The target is the flagellar export chaperone FliS from a Planctomycetota bacterium.

Target sequence: MNPKNAAAAYKQDTFENAPPLKIVRMLYAGAIRFLDRAVGCDAADTSSRFAYWVGRADAIVCELRIALKEPTGGDEALKQNLDELYRFVEERLCTAMTEHSEEPVAEARSVLATLLEAWDQLQVNQVSTQP

Starting nanobody, numbered sequentially along its chain: QVQLQESGGGLVQAGGSLRLSCKASGITFSKYIMTWYRQAPGKERELVALIISERATLTVDSVKGRFTISRDNVQNTVYLEMNNLKPEDTAVYYCNAKPLASGIQYWGQGTQVTVSS

Computed backbone of the complex, before any changes:
Amino acid sequence: MNPKNAAAAYKQDTFENAPPLKIVRMLYAGAIRFLDRAVGCDAADTSSRFAYWVGRADAIVCELRIALKEPTGGDEALKQNLDELYRFVEERLCTAMTEHSEEPVAEARSVLATLLEAWDQLQVNQVSTQP
Amino acid sequence: QVQLQESGGGLVQAGGSLRLSCKASGITFSKYIMTWYRQAPGKERELVALIISERATLTVDSVKGRFTISRDNVQNTVYLEMNNLKPEDTAVYYCNAKPLASGIQYWGQGTQVTVSS
Repeated sequence: MNPKNAAAAYKQDTFENAPPLKIVRMLYAGAIRFLDRAVGCDAADTSSRFAYWVGRADAIVCELRIALKEPTGGDEALKQNLDELYRFVEERLCTAMTEHSEEPVAEARSVLATLLEAWDQLQVNQVSTQP
Repeated sequence: QVQLQESGGGLVQAGGSLRLSCKASGITFSKYIMTWYRQAPGKERELVALIISERATLTVDSVKGRFTISRDNVQNTVYLEMNNLKPEDTAVYYCNAKPLASGIQYWGQGTQVTVSS
């Protein structure tokens, strides 16, 4: 499943119930892979693919944060916490693109990797991951 | 040299409270994700809570509403306030510092929390 299709599936599940752990992992892993590709580019070179890869990761994070805003039941404290963390990531990615700088990409990646680890603890305690 | 020192563990009755502290030296908190992990006997180490800033925090669902992570930038200390403790919270609790940019993670030595029923 490509990241765009995974993002759509995530948004639909968030409207009705918590998303499956598999989809969340794919979205985080996809965003992280895009950020790793961005670090492989020369951020200062406007003809490089740096901004393209950062933009791909940013799109995933944007969809994740927008889905939290949907008026579905669930854990409002968790949604607020994730909103703040996703906003941090989005701000770092915006800075990376506007300042042509790799350090904010590394910072965004570190947060996403740590959140991915945390999702294993969230899903085990909140929602069955049985297909 | 980066060092993390946990304190505040101990034995407590179910329903009780503890406040864990992790004093850090050699780091600037704005450059690190500060995290609490725990490891119960026979279990894998699991993330419990993380903090990047006063507003950017997360606690896992098993401790939601009972545990609060916070920090004091003047004292260079991260806290885990643990309320309504349950026997399943029994574990060694570890403080961890993950660099936001490239770098090395650091771990504390751990502090034992034991919750009796």

Every binding outcome here is computed from predicted structures, and neither structures nor outcomes are measured.

Q: Binder Ile33 rests on target Ser110, Val111 and Thr114, and binder Ile52 on target Leu85, Phe88 and Val111. Does p.Ile33Leu with p.Ile52Leu weaken the interaction relative to the starting reference?

A: Yes, the predicted interaction weakens sharply. No reliable pose emerges. Leucine is similarly hydrophobic, so shape probably matters at one or both positions.

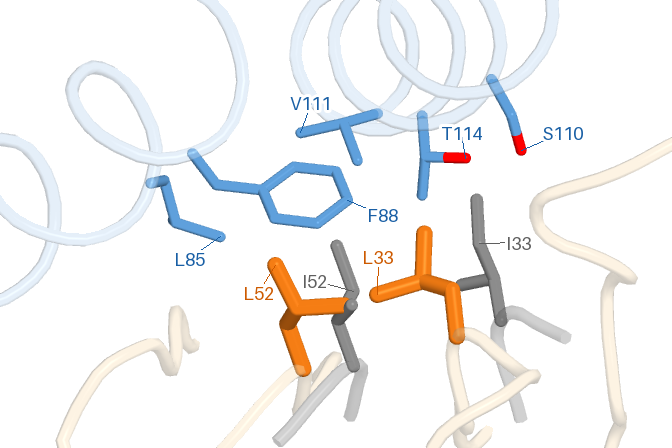
Binder p.Ile33Leu and p.Ile52Leu, old side chains gray and new ones orange, with target Leu85, Phe88, Ser110, Val111 and Thr114 in blue. Only one of the repeated predictions is pictured each time, with dashes for its possible hydrogen bonds; the text follows the consensus of the predictions, so the two can differ.

Q: Binder Ile52 meets target Leu85, Phe88 and Val111, while binder Thr59 has no steady partner. Does p.Ile52Glu with p.Thr59Phe raise, lower or preserve binding?

A: It greatly lowers predicted binding. The binder's placement becomes uncertain. Burying a carboxylate among hydrophobic residues is a plausible cause, though the mutations are not separated.

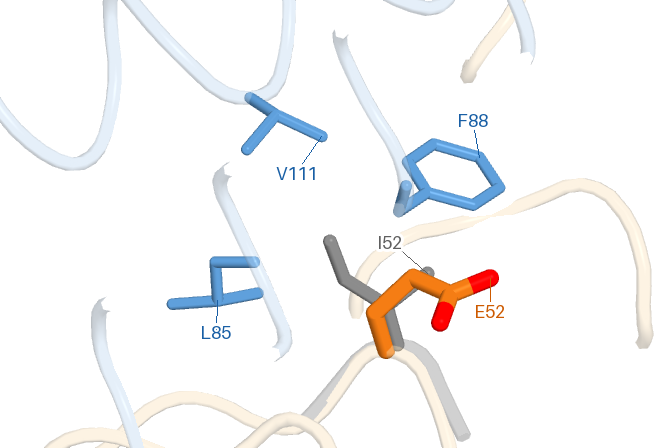
Binder p.Ile52Glu with target Leu85, Phe88 and Val111.

Q: Binder Ile33 covers target Ser110, Val111 and Thr114, and binder Thr59 lacks a consistent contact. What is the expected outcome of p.Ile33Asp with p.Thr59Met?

A: Probably much diminished binding. The mutant finds no convincing pose, perhaps because aspartate is costly to strip of water and cannot replace isoleucine's packing.

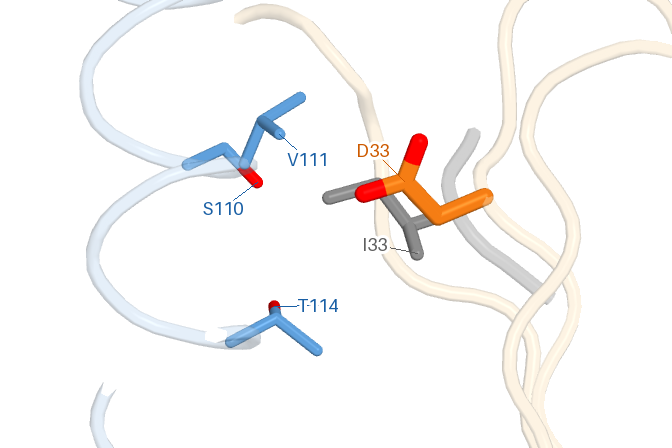
Binder p.Ile33Asp with target Ser110, Val111 and Thr114.

Q: In the binder's CDR3, Lys98 leans on target Thr114, and Pro99 makes a backbone hydrogen bond to target Ser110. Does p.Lys98Pro with p.Pro99Arg leave affinity intact?

A: No, predicted affinity drops steeply. There is no dependable pose; moving the rigid proline by one position may distort the loop.

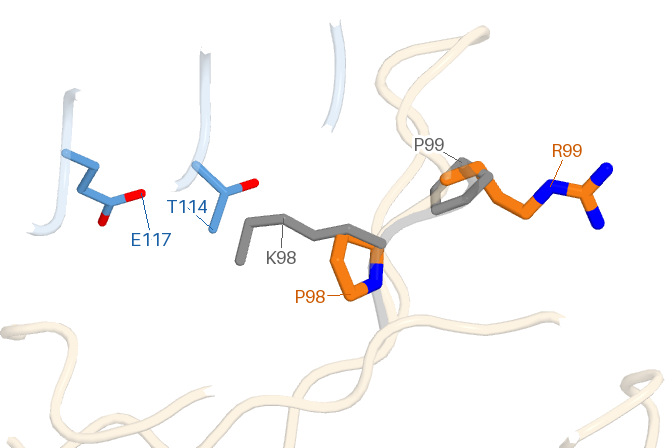
Binder p.Lys98Pro and p.Pro99Arg, overlaid on the reference pose, with target Thr114 and Glu117.

Q: Binder Ala56, in CDR2, grazes target Glu84 and Leu85. Would the p.Ala56Ser mutant bind more weakly than the reference, or more strongly?

A: Much more weakly, by prediction. Serine grazes the same residues, while binder Arg55 loses its packing on target Glu84. A hydroxyl may be unwelcome beside leucine, but the contacts hardly explain so large a loss.

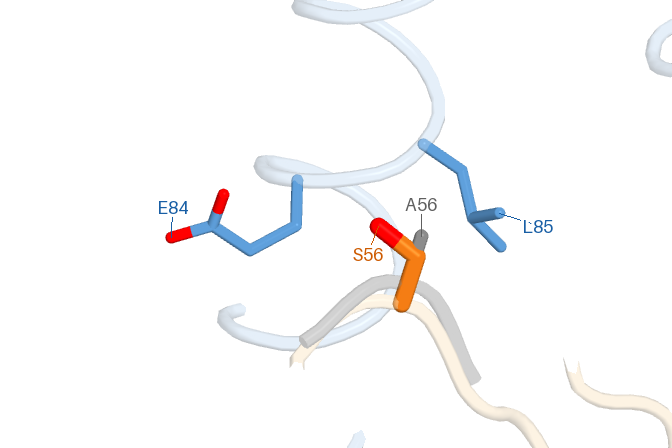
Binder p.Ala56Ser with target Glu84 and Leu85.

Q: Binder Leu100 lies against target Phe88 and Glu107, with backbone hydrogen bonds to Glu107 and Ser110. Binder Ala101 brushes target Glu103, Ala106, Glu107 and Ser110. Does p.Leu100Lys with p.Ala101His weaken the interaction?

A: Yes, the modelled interaction is far weaker. No trustworthy pose remains. Nearby target glutamates apparently cannot compensate for losing leucine's packing or accommodating a larger histidine.

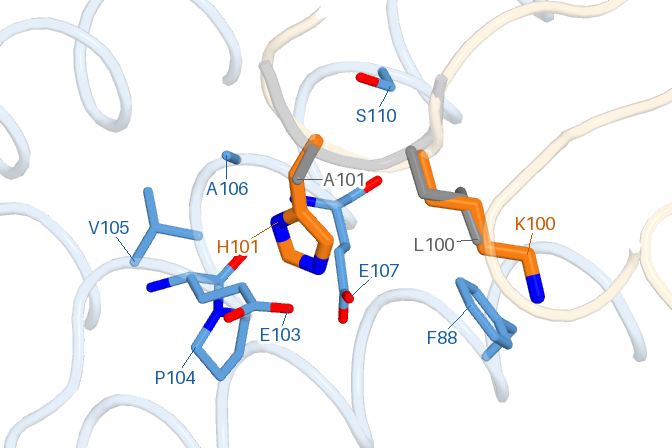
Binder p.Leu100Lys and p.Ala101His, overlaid on the reference pose, with target Phe88, Glu103, Glu107 and Ser110.

Q: Binder Phe29, in CDR1, makes no steady target contact. Does p.Phe29Leu raise, lower or preserve binding?

A: It raises predicted binding, and this mutant becomes the reference. Leucine also lacks a partner, and binder Leu100 loses its backbone hydrogen bond with target Glu107, so the contacts do not explain the gain.

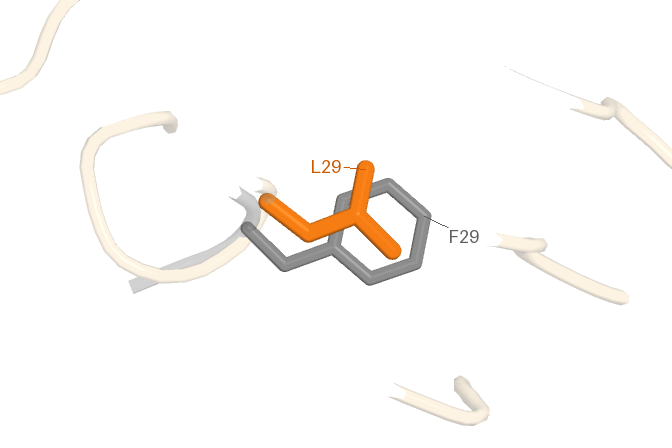
Binder p.Phe29Leu, with no target residue close enough to draw.

Q: Binder Ser53 has no steady partner, binder Thr57 skims target Asn81 and Leu85, and binder Pro99 now only skims target Ser110. What is the expected outcome of p.Ser53Asn, p.Thr57Val and p.Pro99His together?

A: Probably improved binding, and all three join the reference. Asn53 brushes target Phe88, while Val57 and His99 keep the earlier light contacts. Binder Lys98 gains a hydrogen bond to target Thr114, and binder Asp61 reaches target Gln123. Small adjustments may add up, with no single mutation creditable.

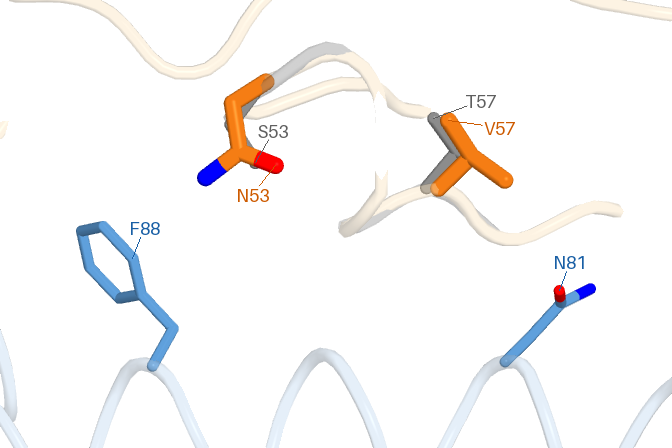
Binder p.Ser53Asn and p.Thr57Val with target Asn81 and Phe88.

Q: Binder Ala56 now sits against target Leu85. Does p.Ala56Val leave affinity intact?

A: No, computed affinity falls greatly. Valine meets target Phe88 instead, while binder Leu100 loses that ring and binder Arg55 loses target Glu84. Branching near the backbone may crowd this spot.

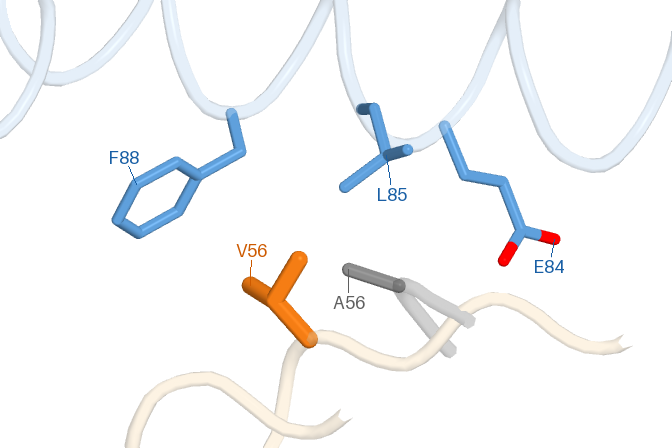
Binder p.Ala56Val with target Glu84, Leu85 and Phe88.

Q: Binder Leu58, in CDR2, nestles against target Leu82, Leu85 and Leu122, and binder Gly103 grazes target Ser110. Would p.Leu58Val with p.Gly103Ser give weaker or stronger binding?

A: Far weaker binding is predicted. Val58 only brushes target Leu78, Leu115 and Ala118, binder Ser103 has no steady contact, and binder Lys98 loses its hydrogen bond. Valine may be too short for this hydrophobic patch, although serine could contribute.

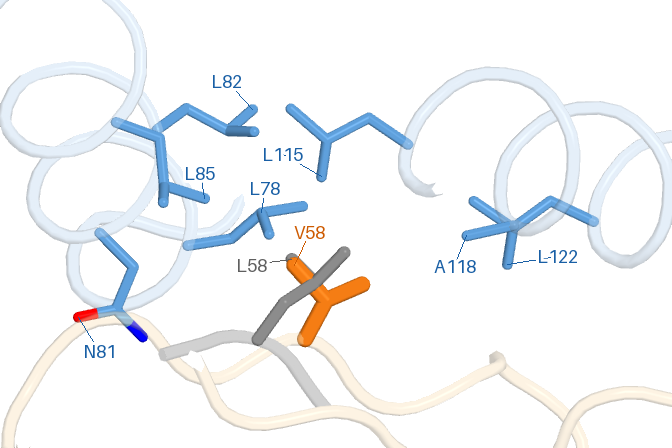
Binder p.Leu58Val with target Leu78, Leu82, Leu85, Leu115 and Leu122.

Q: Starting again from binder Leu58 against target Leu82, Leu85 and Leu122, does p.Leu58Pro weaken the interaction?

A: Yes, it weakens the predicted interaction. The pose shifts, proline merely grazes target Leu78, and binder Ile52 leaves target Phe88. New contacts elsewhere seem insufficient to replace leucine's reach.

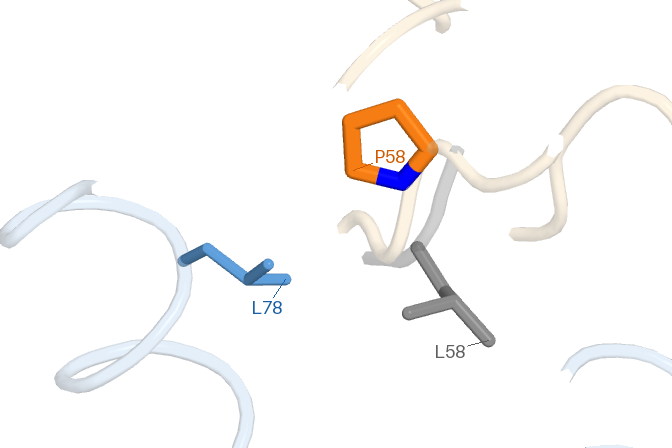
Binder p.Leu58Pro with target Leu78, the old binder overlaid on the new pose.

Q: Binder Leu50 lightly touches target Leu85 and Thr114, while binder Leu58 engages target Leu82, Leu85 and Leu122. Does p.Leu50Phe with p.Leu58Phe raise, lower or preserve binding?

A: It raises predicted binding, and both enter the reference. Phe50 presses on target Leu85, Thr114 and Leu115, and Phe58 on target Leu78, Leu82, Leu85, Leu115, Ala118 and Trp119. The larger rings probably fill the hydrophobic space between the target's helices more completely, though their separate shares are unknown.

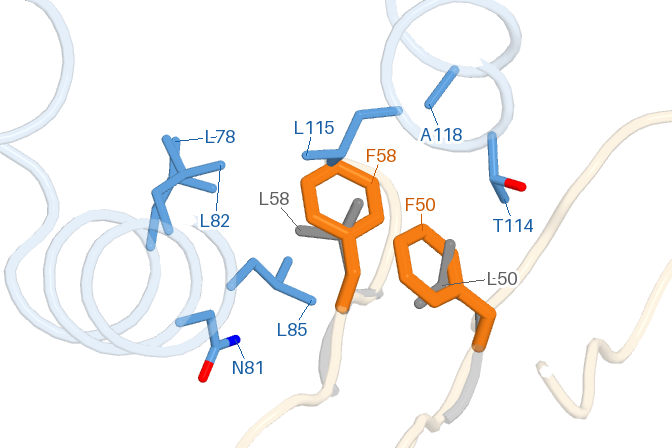
Binder p.Leu50Phe and p.Leu58Phe with target Leu78, Leu82, Leu85, Thr114 and Leu115.

Q: Binder Phe58 occupies that patch, and binder Ile52 contacts target Leu85, Phe88 and Val111. What is the expected outcome of p.Ile52Ser with p.Phe58Met?

A: Probably greatly diminished binding. Ser52 retains only a light touch on target Leu85, while Met58 keeps the leucines but loses target Ala118 and Trp119. Reduced hydrophobic packing is the likely cause.

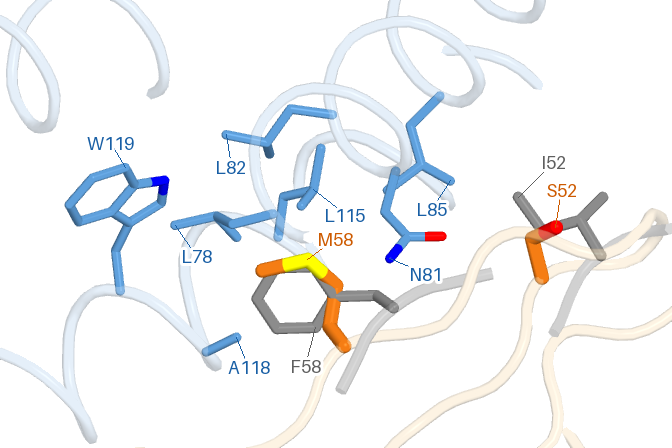
Binder p.Ile52Ser and p.Phe58Met with target Leu85, Leu115, Ala118 and Trp119.

Q: Binder Ala56 still rests on target Leu85. Does p.Ala56Met leave affinity intact?

A: Yes, predicted affinity is about the same, and the reference keeps alanine. Methionine contacts target Glu84, Leu85 and Phe88, but binder Ile52 loses the latter two and binder Phe58 loses Leu85. The flexible, unbranched chain seems to fit by trading contacts with its neighbours.

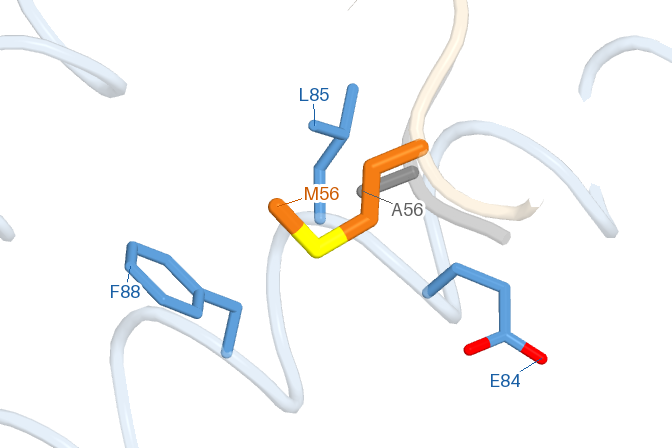
Binder p.Ala56Met with target Glu84, Leu85 and Phe88.

Q: Binder Lys98 now only brushes target Ser110, Ala113 and Thr114. Would the p.Lys98Leu mutant bind more weakly or more strongly?

A: Much more weakly, as modelled. No reliable pose emerges, which such light contacts do not explain. Lysine might support the loop or complement the acidic target surface.

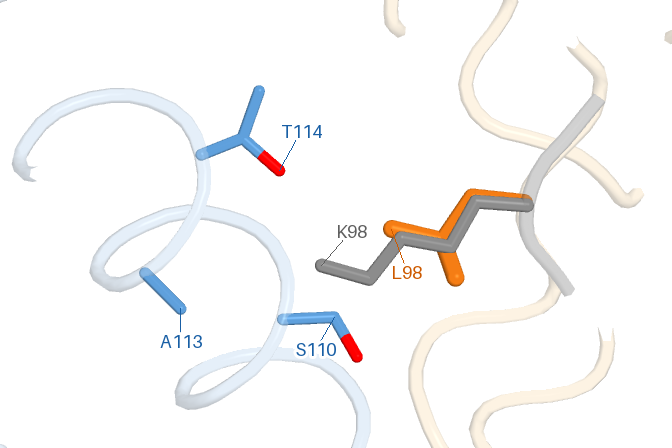
Binder p.Lys98Leu, overlaid on the reference pose, with target Ser110, Ala113 and Thr114.

Q: Binder Ile33 covers target Ser110, Val111 and Thr114; binder Phe50 meets target Leu85, Thr114 and Leu115; and binder Lys98 has those same light contacts. Do p.Ile33Pro, p.Phe50Leu and p.Lys98Leu together weaken the interaction?

A: Yes, the predicted loss is large. The pose is unresolved. Since p.Lys98Leu is damaging alone, this says little about the other mutations.

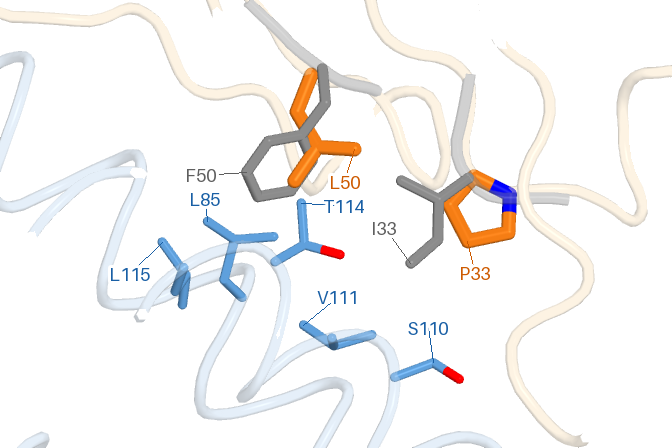
Binder p.Ile33Pro and p.Phe50Leu, overlaid on the reference pose, with target Leu85, Val111, Thr114 and Leu115.

Q: Binder Ile33 rests on target Ser110, Val111 and Thr114, and binder Phe58 fills the leucine-rich patch. Does p.Ile33Val with p.Phe58Tyr raise, lower or preserve binding?

A: It sharply lowers computed binding. Val33 loses target Val111 and only grazes the others. Tyr58 gains target Asn81 but loses Leu82, Ala118 and Trp119, and neighbouring binder contacts rearrange. The shorter chain, a hydroxyl in hydrophobic surroundings, or both may be responsible.

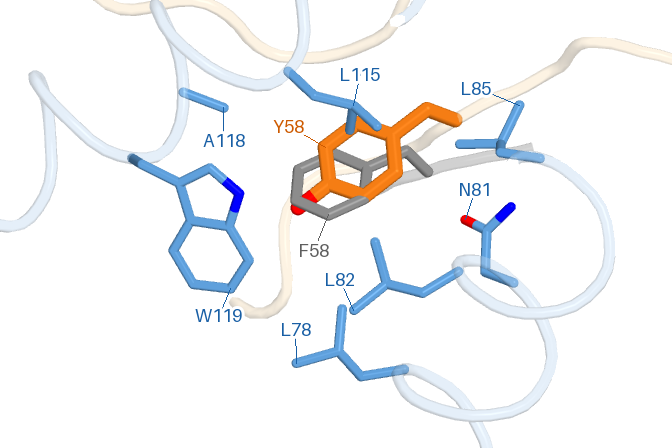
Binder p.Phe58Tyr with target Asn81, Leu82, Leu85, Ala118 and Trp119.

Q: Binder Phe50, Ile52 and Phe58 converge on target Leu85 and its neighbours. What is the expected outcome of p.Phe50Leu, p.Ile52Thr and p.Phe58Tyr together?

A: Probably much diminished binding. No convincing pose forms, plausibly because two smaller side chains and two added hydroxyls erode the hydrophobic core.

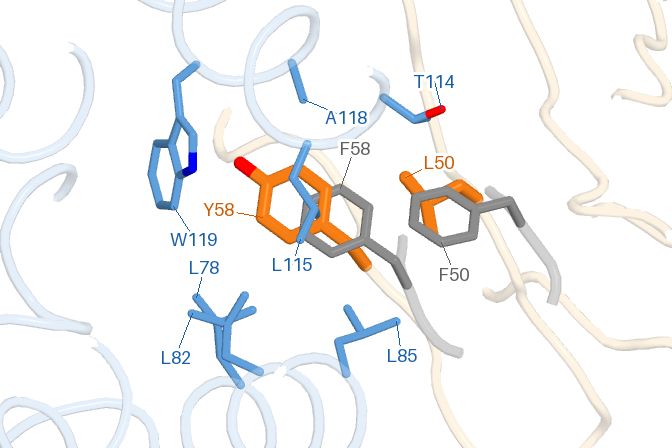
Binder p.Phe50Leu and p.Phe58Tyr with target Leu82, Leu85, Thr114, Leu115 and Trp119.

Q: Which design is best overall?

A: The last reference, carrying p.Phe29Leu, p.Leu50Phe, p.Ser53Asn, p.Thr57Val, p.Leu58Phe and p.Pro99His, is predicted to bind far better than the start, with a confidently modelled interface.

Final sequence: QVQLQESGGGLVQAGGSLRLSCKASGITLSKYIMTWYRQAPGKERELVAFIINERAVFTVDSVKGRFTISRDNVQNTVYLEMNNLKPEDTAVYYCNAKHLASGIQYWGQGTQVTVSS

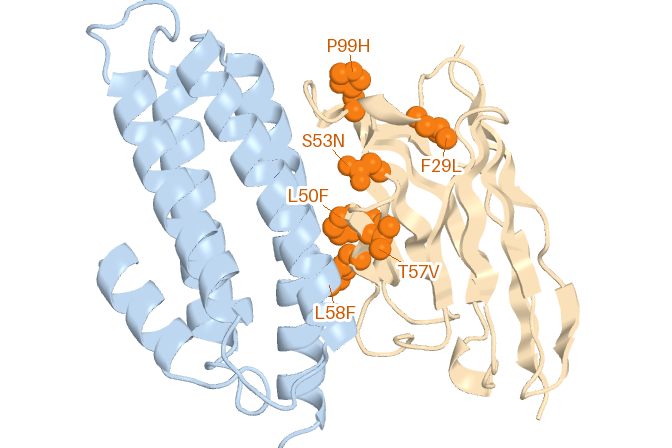
The final complex, target pale blue and binder pale orange, with side chains that differ from the start as orange spheres.

Q: What does this target want from a binder?

A: The predictions favor closely fitted hydrophobic side chains against its helices: binder Phe50 and Phe58 around target Leu85 and Leu115, binder Ile33 and Ile52 around target Val111, and binder Leu100 on target Phe88. Polar contacts persist, though untested by mutation: binder Tyr37 hydrogen-bonds to target Glu117, and binder Lys64 forms a salt bridge with target Asp75.

In the binder, the predictions also favor Leu29, Lys98, the combination of Asn53, Val57 and His99, and alanine or methionine over serine or valine at position 56. They disfavor short side chains at 58, polar ones in the hydrophobic core, and even conservative replacements of the two isoleucines, although most of that evidence comes from combined mutations.